Scientist: The target is an aspartate/homoserine dehydrogenase NAD-binding domain-containing protein from Flavobacterium. The site mixes oily isoleucines and phenylalanines with amides and charged groups. How does a 91-residue minibinder cover the former without leaving the latter short of hydrogen-bond partners?

The target sequence is: MSVTKINLVLFGIGNVGSAFINQVIKQQQSLLQEKNIELVFAIITNSTLAFFEREGQKNRWDADFTKSPAPFTIQNIIDYSKEAELENLIAIDATTSAEIVNSYDLLLENNFDILSVNSNSTIQEPEVTPVNLINQIIQIAEHYETQKRQIA

The starting binder is: SKEQKKLAEELEYLGFGFIFPVANRINYEEAAKLAKKALEIVEKLKSFPDLVRQVLNLIISIYEILIEQGKNVEKYKKIVEKAKKLKEKFQ

In silico complex, binder last:
Amino acid sequence: MSVTKINLVLFGIGNVGSAFINQVIKQQQSLLQEKNIELVFAIITNSTLAFFEREGQKNRWDADFTKSPAPFTIQNIIDYSKEAELENLIAIDATTSAEIVNSYDLLLENNFDILSVNSNSTIQEPEVTPVNLINQIIQIAEHYETQKRQIA
Amino acid sequence: SKEQKKLAEELEYLGFGFIFPVANRINYEEAAKLAKKALEIVEKLKSFPDLVRQVLNLIISIYEILIEQGKNVEKYKKIVEKAKKLKEKFQ
């Protein structure tokens, strides 16, 4: 059984986004062990900054703050996803930004799936809990695995 | 103030630029070591309630996972209680 790696891209680390982060961290090991699904946050953002999961150094807290996050733009997100050759991309929109909703088509064109809890979106999820979002991510991951087997 | 704003920036970068990525790679013990530094910064902060709560929630989650794994349970329980009390100060 191969492991399905899911690259999560989280827009917004307010109350909803931070709760989602915490729930994913709590469930990562069980999802990997029990379902062969590896959930990894590739990117998280606030309104101005994007934090990229690059090659992290465990004990470099005091080493170099100049390698800080980049300004948050949708193009920076897409550019990073291509540079890092990320697959199985799921964007979670936990913002209240209409501007980010206007970028959904561009994200879809660049191979992102989207789960939205943004009230400005016509594709918003009707129930906004971290557990429900993770259950939807699991369903998407299972579809990725089914598609991979059909191609092979 | 300038000093408070600089401390908040350091907390944000430490929390989301270092602690979170390390925990995201399922290295909770190393993330917990970095979290000690973040707690020291929170003790010096007088404001920035949203940032402080977000970082403290992450830190608490990491320590609670380690407690569940049976690692340094009594020590980490004390840290979790300290972090929860700090979070209450930032409504």

Colleague: At the start, the binder's first helix lays Phe16 and Phe20 across a target patch that includes Ile13, Ile21, Ile44 and Phe51, while its third helix adds hydrogen bonds. All structures and outcomes here are computed, and none is confirmed by experiment. Each round mutates the best design so far, the template, and is compared with it.

Scientist: What does Phe18Val/Asn27His/Ile65Glu do to the starting binder?

Colleague: Binder Phe18 rests on target Trp61 and binder Ile65 on target Ile25, while binder Asn27 has no lasting partner. The mutant is predicted to bind more weakly and is dropped. It cannot be placed reliably on the target. Shrinking one hydrophobic side chain and charging another could both cost something, but their effects cannot be separated.

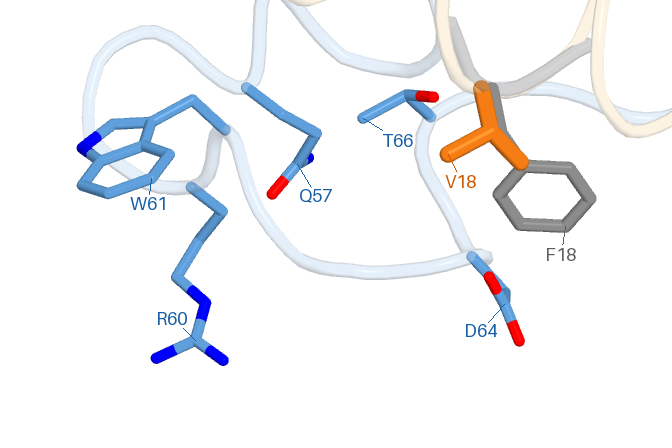
Phe18Val near target Arg60 and Trp61, with the old side chain gray, the new one orange and target residues blue. These views use one predicted model apiece and draw its polar contacts as dashes; the discussion ignores those that don't recur across predictions.

Scientist: And Glu12Asn/Asn27Asp/Gln54Asp?

Colleague: Binder Glu12 hydrogen-bonds to target Asn46 and touches target Phe51, binder Gln54 bonds to the backbone of target Ile13, and binder Asn27 is unengaged. Computed binding goes down, so the template stays. The mutant's placement is uncertain. Shorter side chains at 12 and 54 may fail to reach their partners, though no single mutation can be blamed.

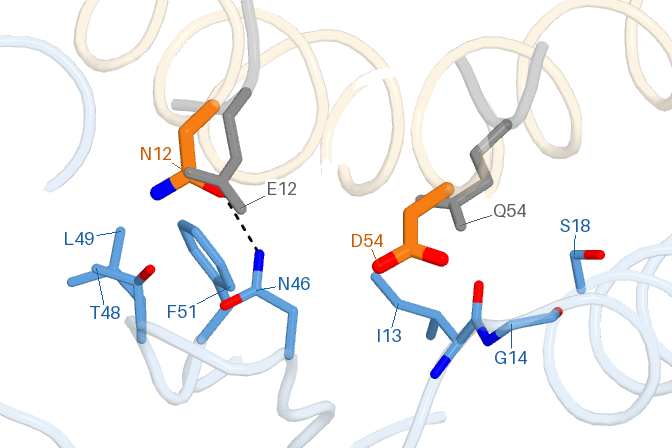
Gln54Asp and Glu12Asn with target Ile13, Asn46 and Phe51.

Scientist: What about Asn24Lys alone?

Colleague: Binder Asn24 hydrogen-bonds to target Gln28 and the backbone of target Phe41, lying against target Val40 and Phe41. Lysine is computed to be unfavorable and is not kept. No dependable arrangement emerges, but a long, charged side chain is probably a poor substitute for a compact amide that both donates and accepts hydrogen bonds.

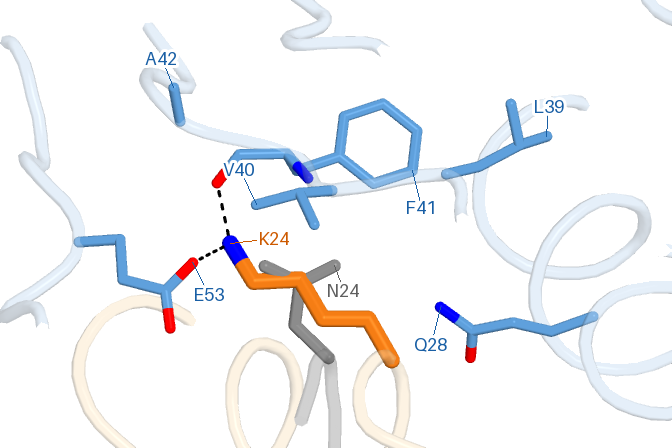
Asn24Lys with target Gln28, Val40 and Phe41.

Scientist: How does Ile26Met fare?

Colleague: Binder Ile26 sits in the loop after the first helix, against target Gln28 and Gln29. Methionine is predicted to stabilize the complex and enters the template. It touches the same glutamines, so the contacts alone don't explain the gain. Perhaps an unbranched, flexible chain settles against them more easily.

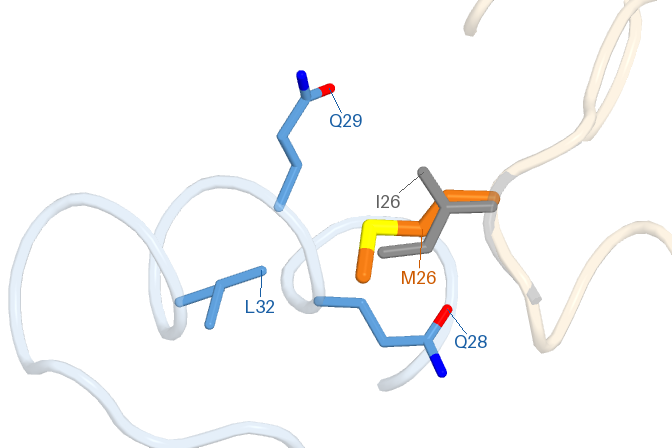
Ile26Met beside target Gln28, Gln29 and Leu32.

Scientist: What happens with Glu12Phe?

Colleague: This replaces the first-helix glutamate that meets target Asn46 and Phe51. The mutant is predicted to bind more tightly and becomes the template. Binder Phe12 keeps the contact with target Phe51 but gives up the hydrogen bond. Elsewhere, binder Ala23 and Ser61 pick up target Ile25 and Lys26, respectively, and binder Gln54 loses its bond to target Ile13. An aromatic neighbor probably suits the target's ring better than a carboxylate does.

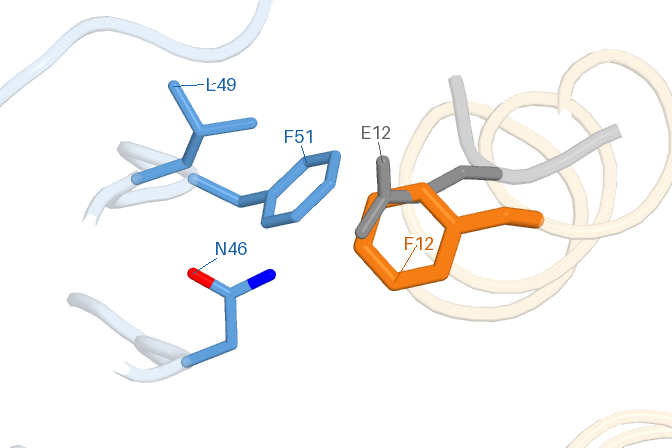
Glu12Phe with target Asn46, Leu49 and Phe51.

Scientist: And Asn24Tyr?

Colleague: Binder Asn24 still bridges target Gln28 and Phe41. With tyrosine, computed binding goes down, so asparagine stays. Tyrosine lies against target Val40 and Phe41 and preserves the bonds involving backbone, but the side-chain bond to target Gln28 disappears. Among other shifts, binder Gln69 loses its bond to target Gln29. Together with lysine, this suggests that the position favors a small amide over longer side chains.

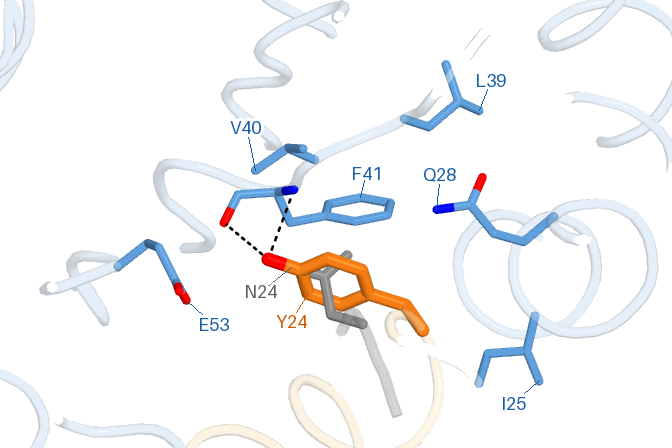
Asn24Tyr among target Gln28, Val40 and Phe41.

Scientist: What does Leu58Gln do in the binder's third helix?

Colleague: Binder Leu58 has a backbone hydrogen bond with target Asn22. The mutant is predicted to bind far more weakly and is discarded. Glutamine only grazes that asparagine, and binder Arg25 loses a bond to the backbone of target Arg54. Those changes seem modest for such a drop, so leucine may also provide hydrophobic support that holds the binder's helices in place.

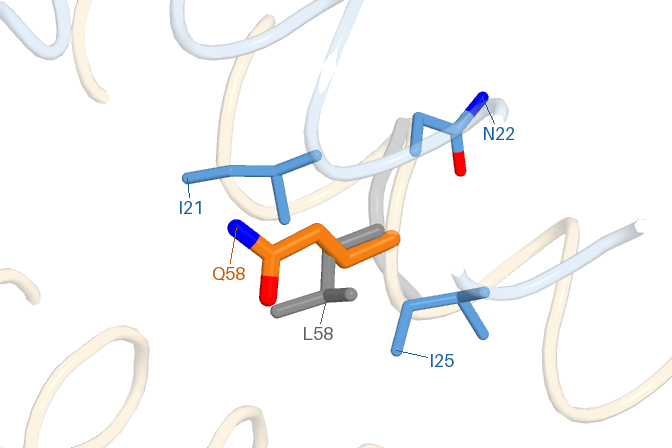
Leu58Gln near target Ile21, Asn22 and Ile25.

Scientist: How about Arg25Asn?

Colleague: Binder Arg25, at the end of the first helix, forms a salt bridge with target Glu53 as well as that bond to target Arg54. The mutation is predicted to destabilize the complex, and arginine remains. Asparagine makes neither interaction and merely brushes target Gln57, presumably because it lacks both the charge and the reach.

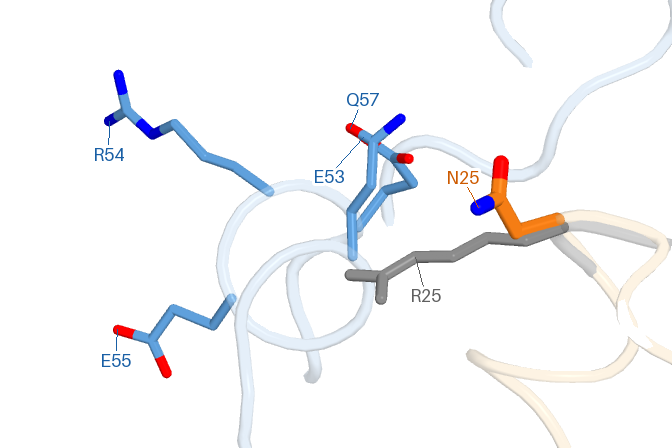
Arg25Asn with target Glu53, Arg54 and Gln57.

Scientist: What comes of Phe16Trp?

Colleague: Binder Phe16 sits against target Ile13, Ile44 and Phe51. Computed binding goes up, and tryptophan joins the template. It retains those partners and extends to target Ser18 and Ile21, while binder Gln54 gains contact with target Gly14. The larger ring system likely fills this mostly hydrophobic patch more completely.

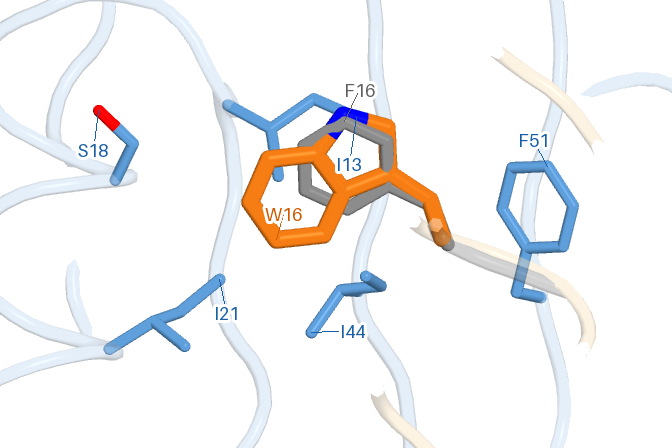
Phe16Trp among target Ile13, Ser18, Ile21, Ile44 and Phe51.

Scientist: And Phe18Glu, on the same helix?

Colleague: In this template, binder Phe18 leans on target Asp62 and Phe65. Computed binding is about unchanged, and the template keeps phenylalanine. Glutamate only skims target Asn59 and Arg60. Since a charge can replace the ring at no clear cost, this position is probably peripheral: a visible contact need not contribute much.

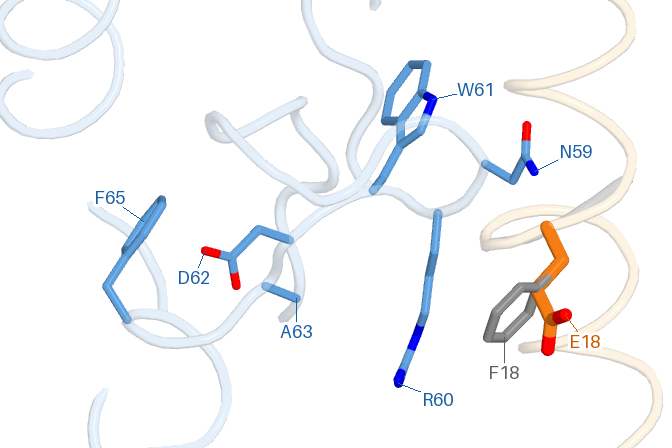
Phe18Glu near target Asn59, Arg60, Asp62 and Phe65.

Scientist: What does Ala23Ser change?

Colleague: Binder Ala23, late in the first helix, lightly touches target Ile25 and Gln28. Serine is computed to be roughly neutral and is not adopted. It keeps the same faint contacts. Binder Asn24 loses a bond to target Gln28, while binder Ser61 trades contact with target Lys26 for a bond to target Asn22. These changes may offset one another.

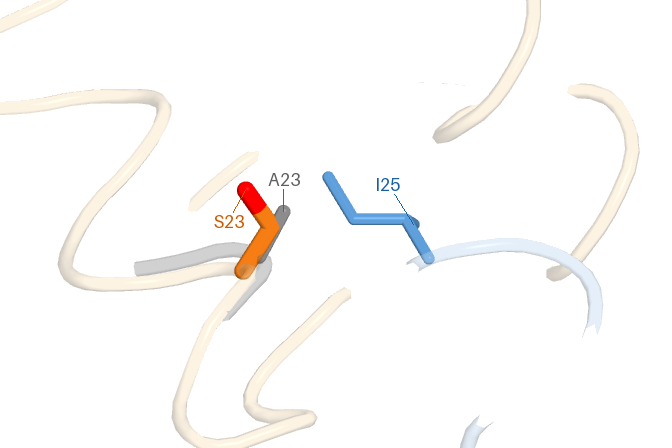
Ala23Ser beside target Ile25.

Scientist: And Ala23Gly?

Colleague: This removes the methyl group near target Ile25 and Gln28. Predicted binding stays about level, so alanine remains. Glycine just brushes target Gln28, and binder Tyr28 loses contact with target Gln29. The methyl itself apparently adds little, since both small replacements are tolerated.

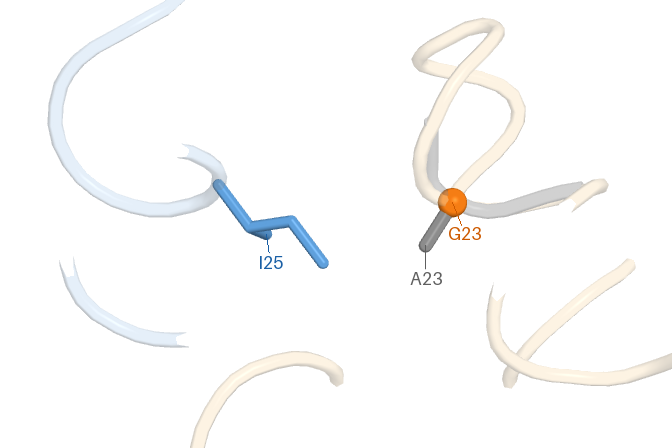
Ala23Gly beside target Ile25.

Scientist: What is the effect of Gly17Pro?

Colleague: Binder Gly17, in the first helix, makes only glancing contact with target Phe51, Trp61 and Phe65. Proline is computed to be unfavorable and is left out. It presses against target Phe51 and Phe65, but neighboring binder Trp16 loses its contact with target Phe51. Proline may crowd the tryptophan or distort the helix, so that its own contacts come at the expense of a more useful one.

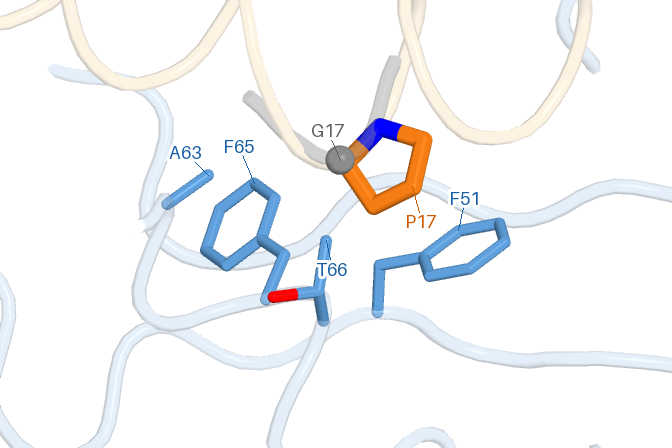
Gly17Pro with target Phe51 and Phe65.

Scientist: How does the round with Lys6Arg/Tyr13Met/Lys85Arg go?

Colleague: Binder Tyr13 lies against target Leu49, Phe51 and Phe65. Binder Lys6 and Lys85, in the first and fourth helices, have no persistent target partners. The combination is predicted to bind more tightly, and all three mutations carry forward. Binder Met13 contacts target Phe51 and Pro69, while neither arginine engages the target. Methionine may fit this surface better, but it is not tested alone, and the arginines could act indirectly.

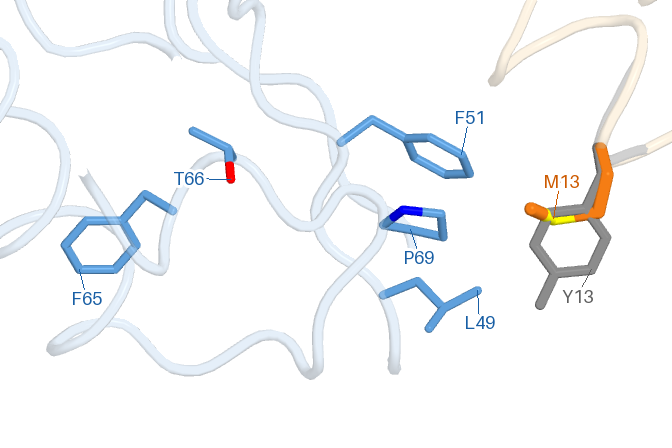
Tyr13Met with target Leu49, Phe51, Phe65 and Pro69.

Scientist: What about Ala23Pro?

Colleague: Binder Ala23 now rests on target Ile25. Proline is predicted to destabilize the complex greatly and is rejected. The binder shifts on the target, and the proline finds no stable contact. Binder Phe20 loses target Ile25 and binder Asn24 loses its bonds to target Gln28, although binder Ser61 gains one to target Asn22. Because serine and glycine are tolerated, the likely cause is the backbone: proline lacks the amide hydrogen a helix uses, and its ring may displace neighbors.

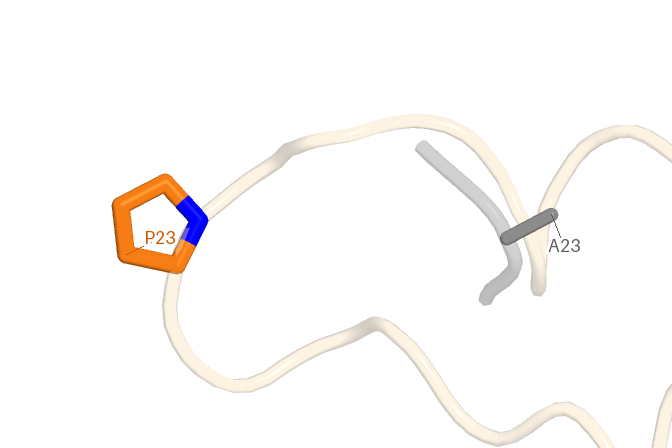
Ala23Pro, with the old binder laid onto the new pose and no target residue close enough to draw.

Scientist: And Asn57Gly?

Colleague: Binder Asn57, in the third helix, scarcely reaches target Asn22. Computed binding goes down, and the template is unchanged. Glycine has the same marginal contact, while binder Trp16 loses target Phe51. The local contacts don't explain this. Glycine's flexibility may loosen the helix and affect how the rest of the binder sits.

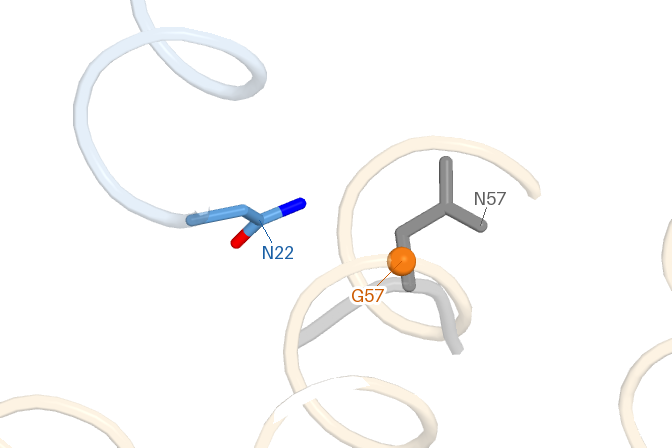
Asn57Gly near target Asn22.

Scientist: Which design comes out best overall?

Colleague: The one carrying Lys6Arg/Glu12Phe/Tyr13Met/Phe16Trp/Ile26Met/Lys85Arg. It is predicted to bind far more tightly than the start, and its interface is modelled with confidence.

Its sequence is: SKEQKRLAEELFMLGWGFIFPVANRMNYEEAAKLAKKALEIVEKLKSFPDLVRQVLNLIISIYEILIEQGKNVEKYKKIVEKAKRLKEKFQ

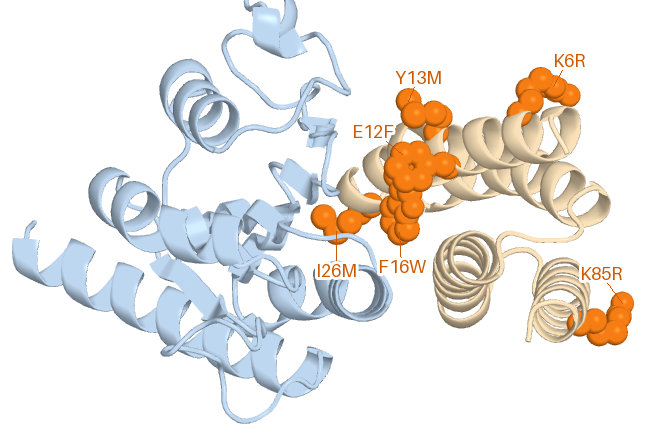
The whole final complex, with the target pale blue, the binder pale orange and side chains that differ from the start as orange spheres.

Scientist: So what does this target want from a binder?

Colleague: The predictions favor a helix with a broad hydrophobic face. Binder Phe12, Trp16 and Phe20 together cover target Ile13, Ile21, Ile25, Phe41, Ile44 and Phe51. Single mutations support phenylalanine at 12, tryptophan at 16 and a flexible methionine at loop position 26. Binder Met13 has support only as part of a group, and the case for binder Phe20 rests on its contacts.

Beside that face, they favor polar groups of matching length and charge: binder Asn24 for target Gln28 and the backbone of target Phe41, and binder Arg25 for target Glu53. In the binder's third helix, they favor keeping Leu58 and Asn57, possibly for structural support. Binder position 18 tolerates glutamate, and 23 accepts alanine, serine or glycine. The changes they disfavor in the binder are lysine or tyrosine at 24, asparagine at 25, glycine at 57, proline at 17 and, most strongly, proline at 23 or glutamine at 58.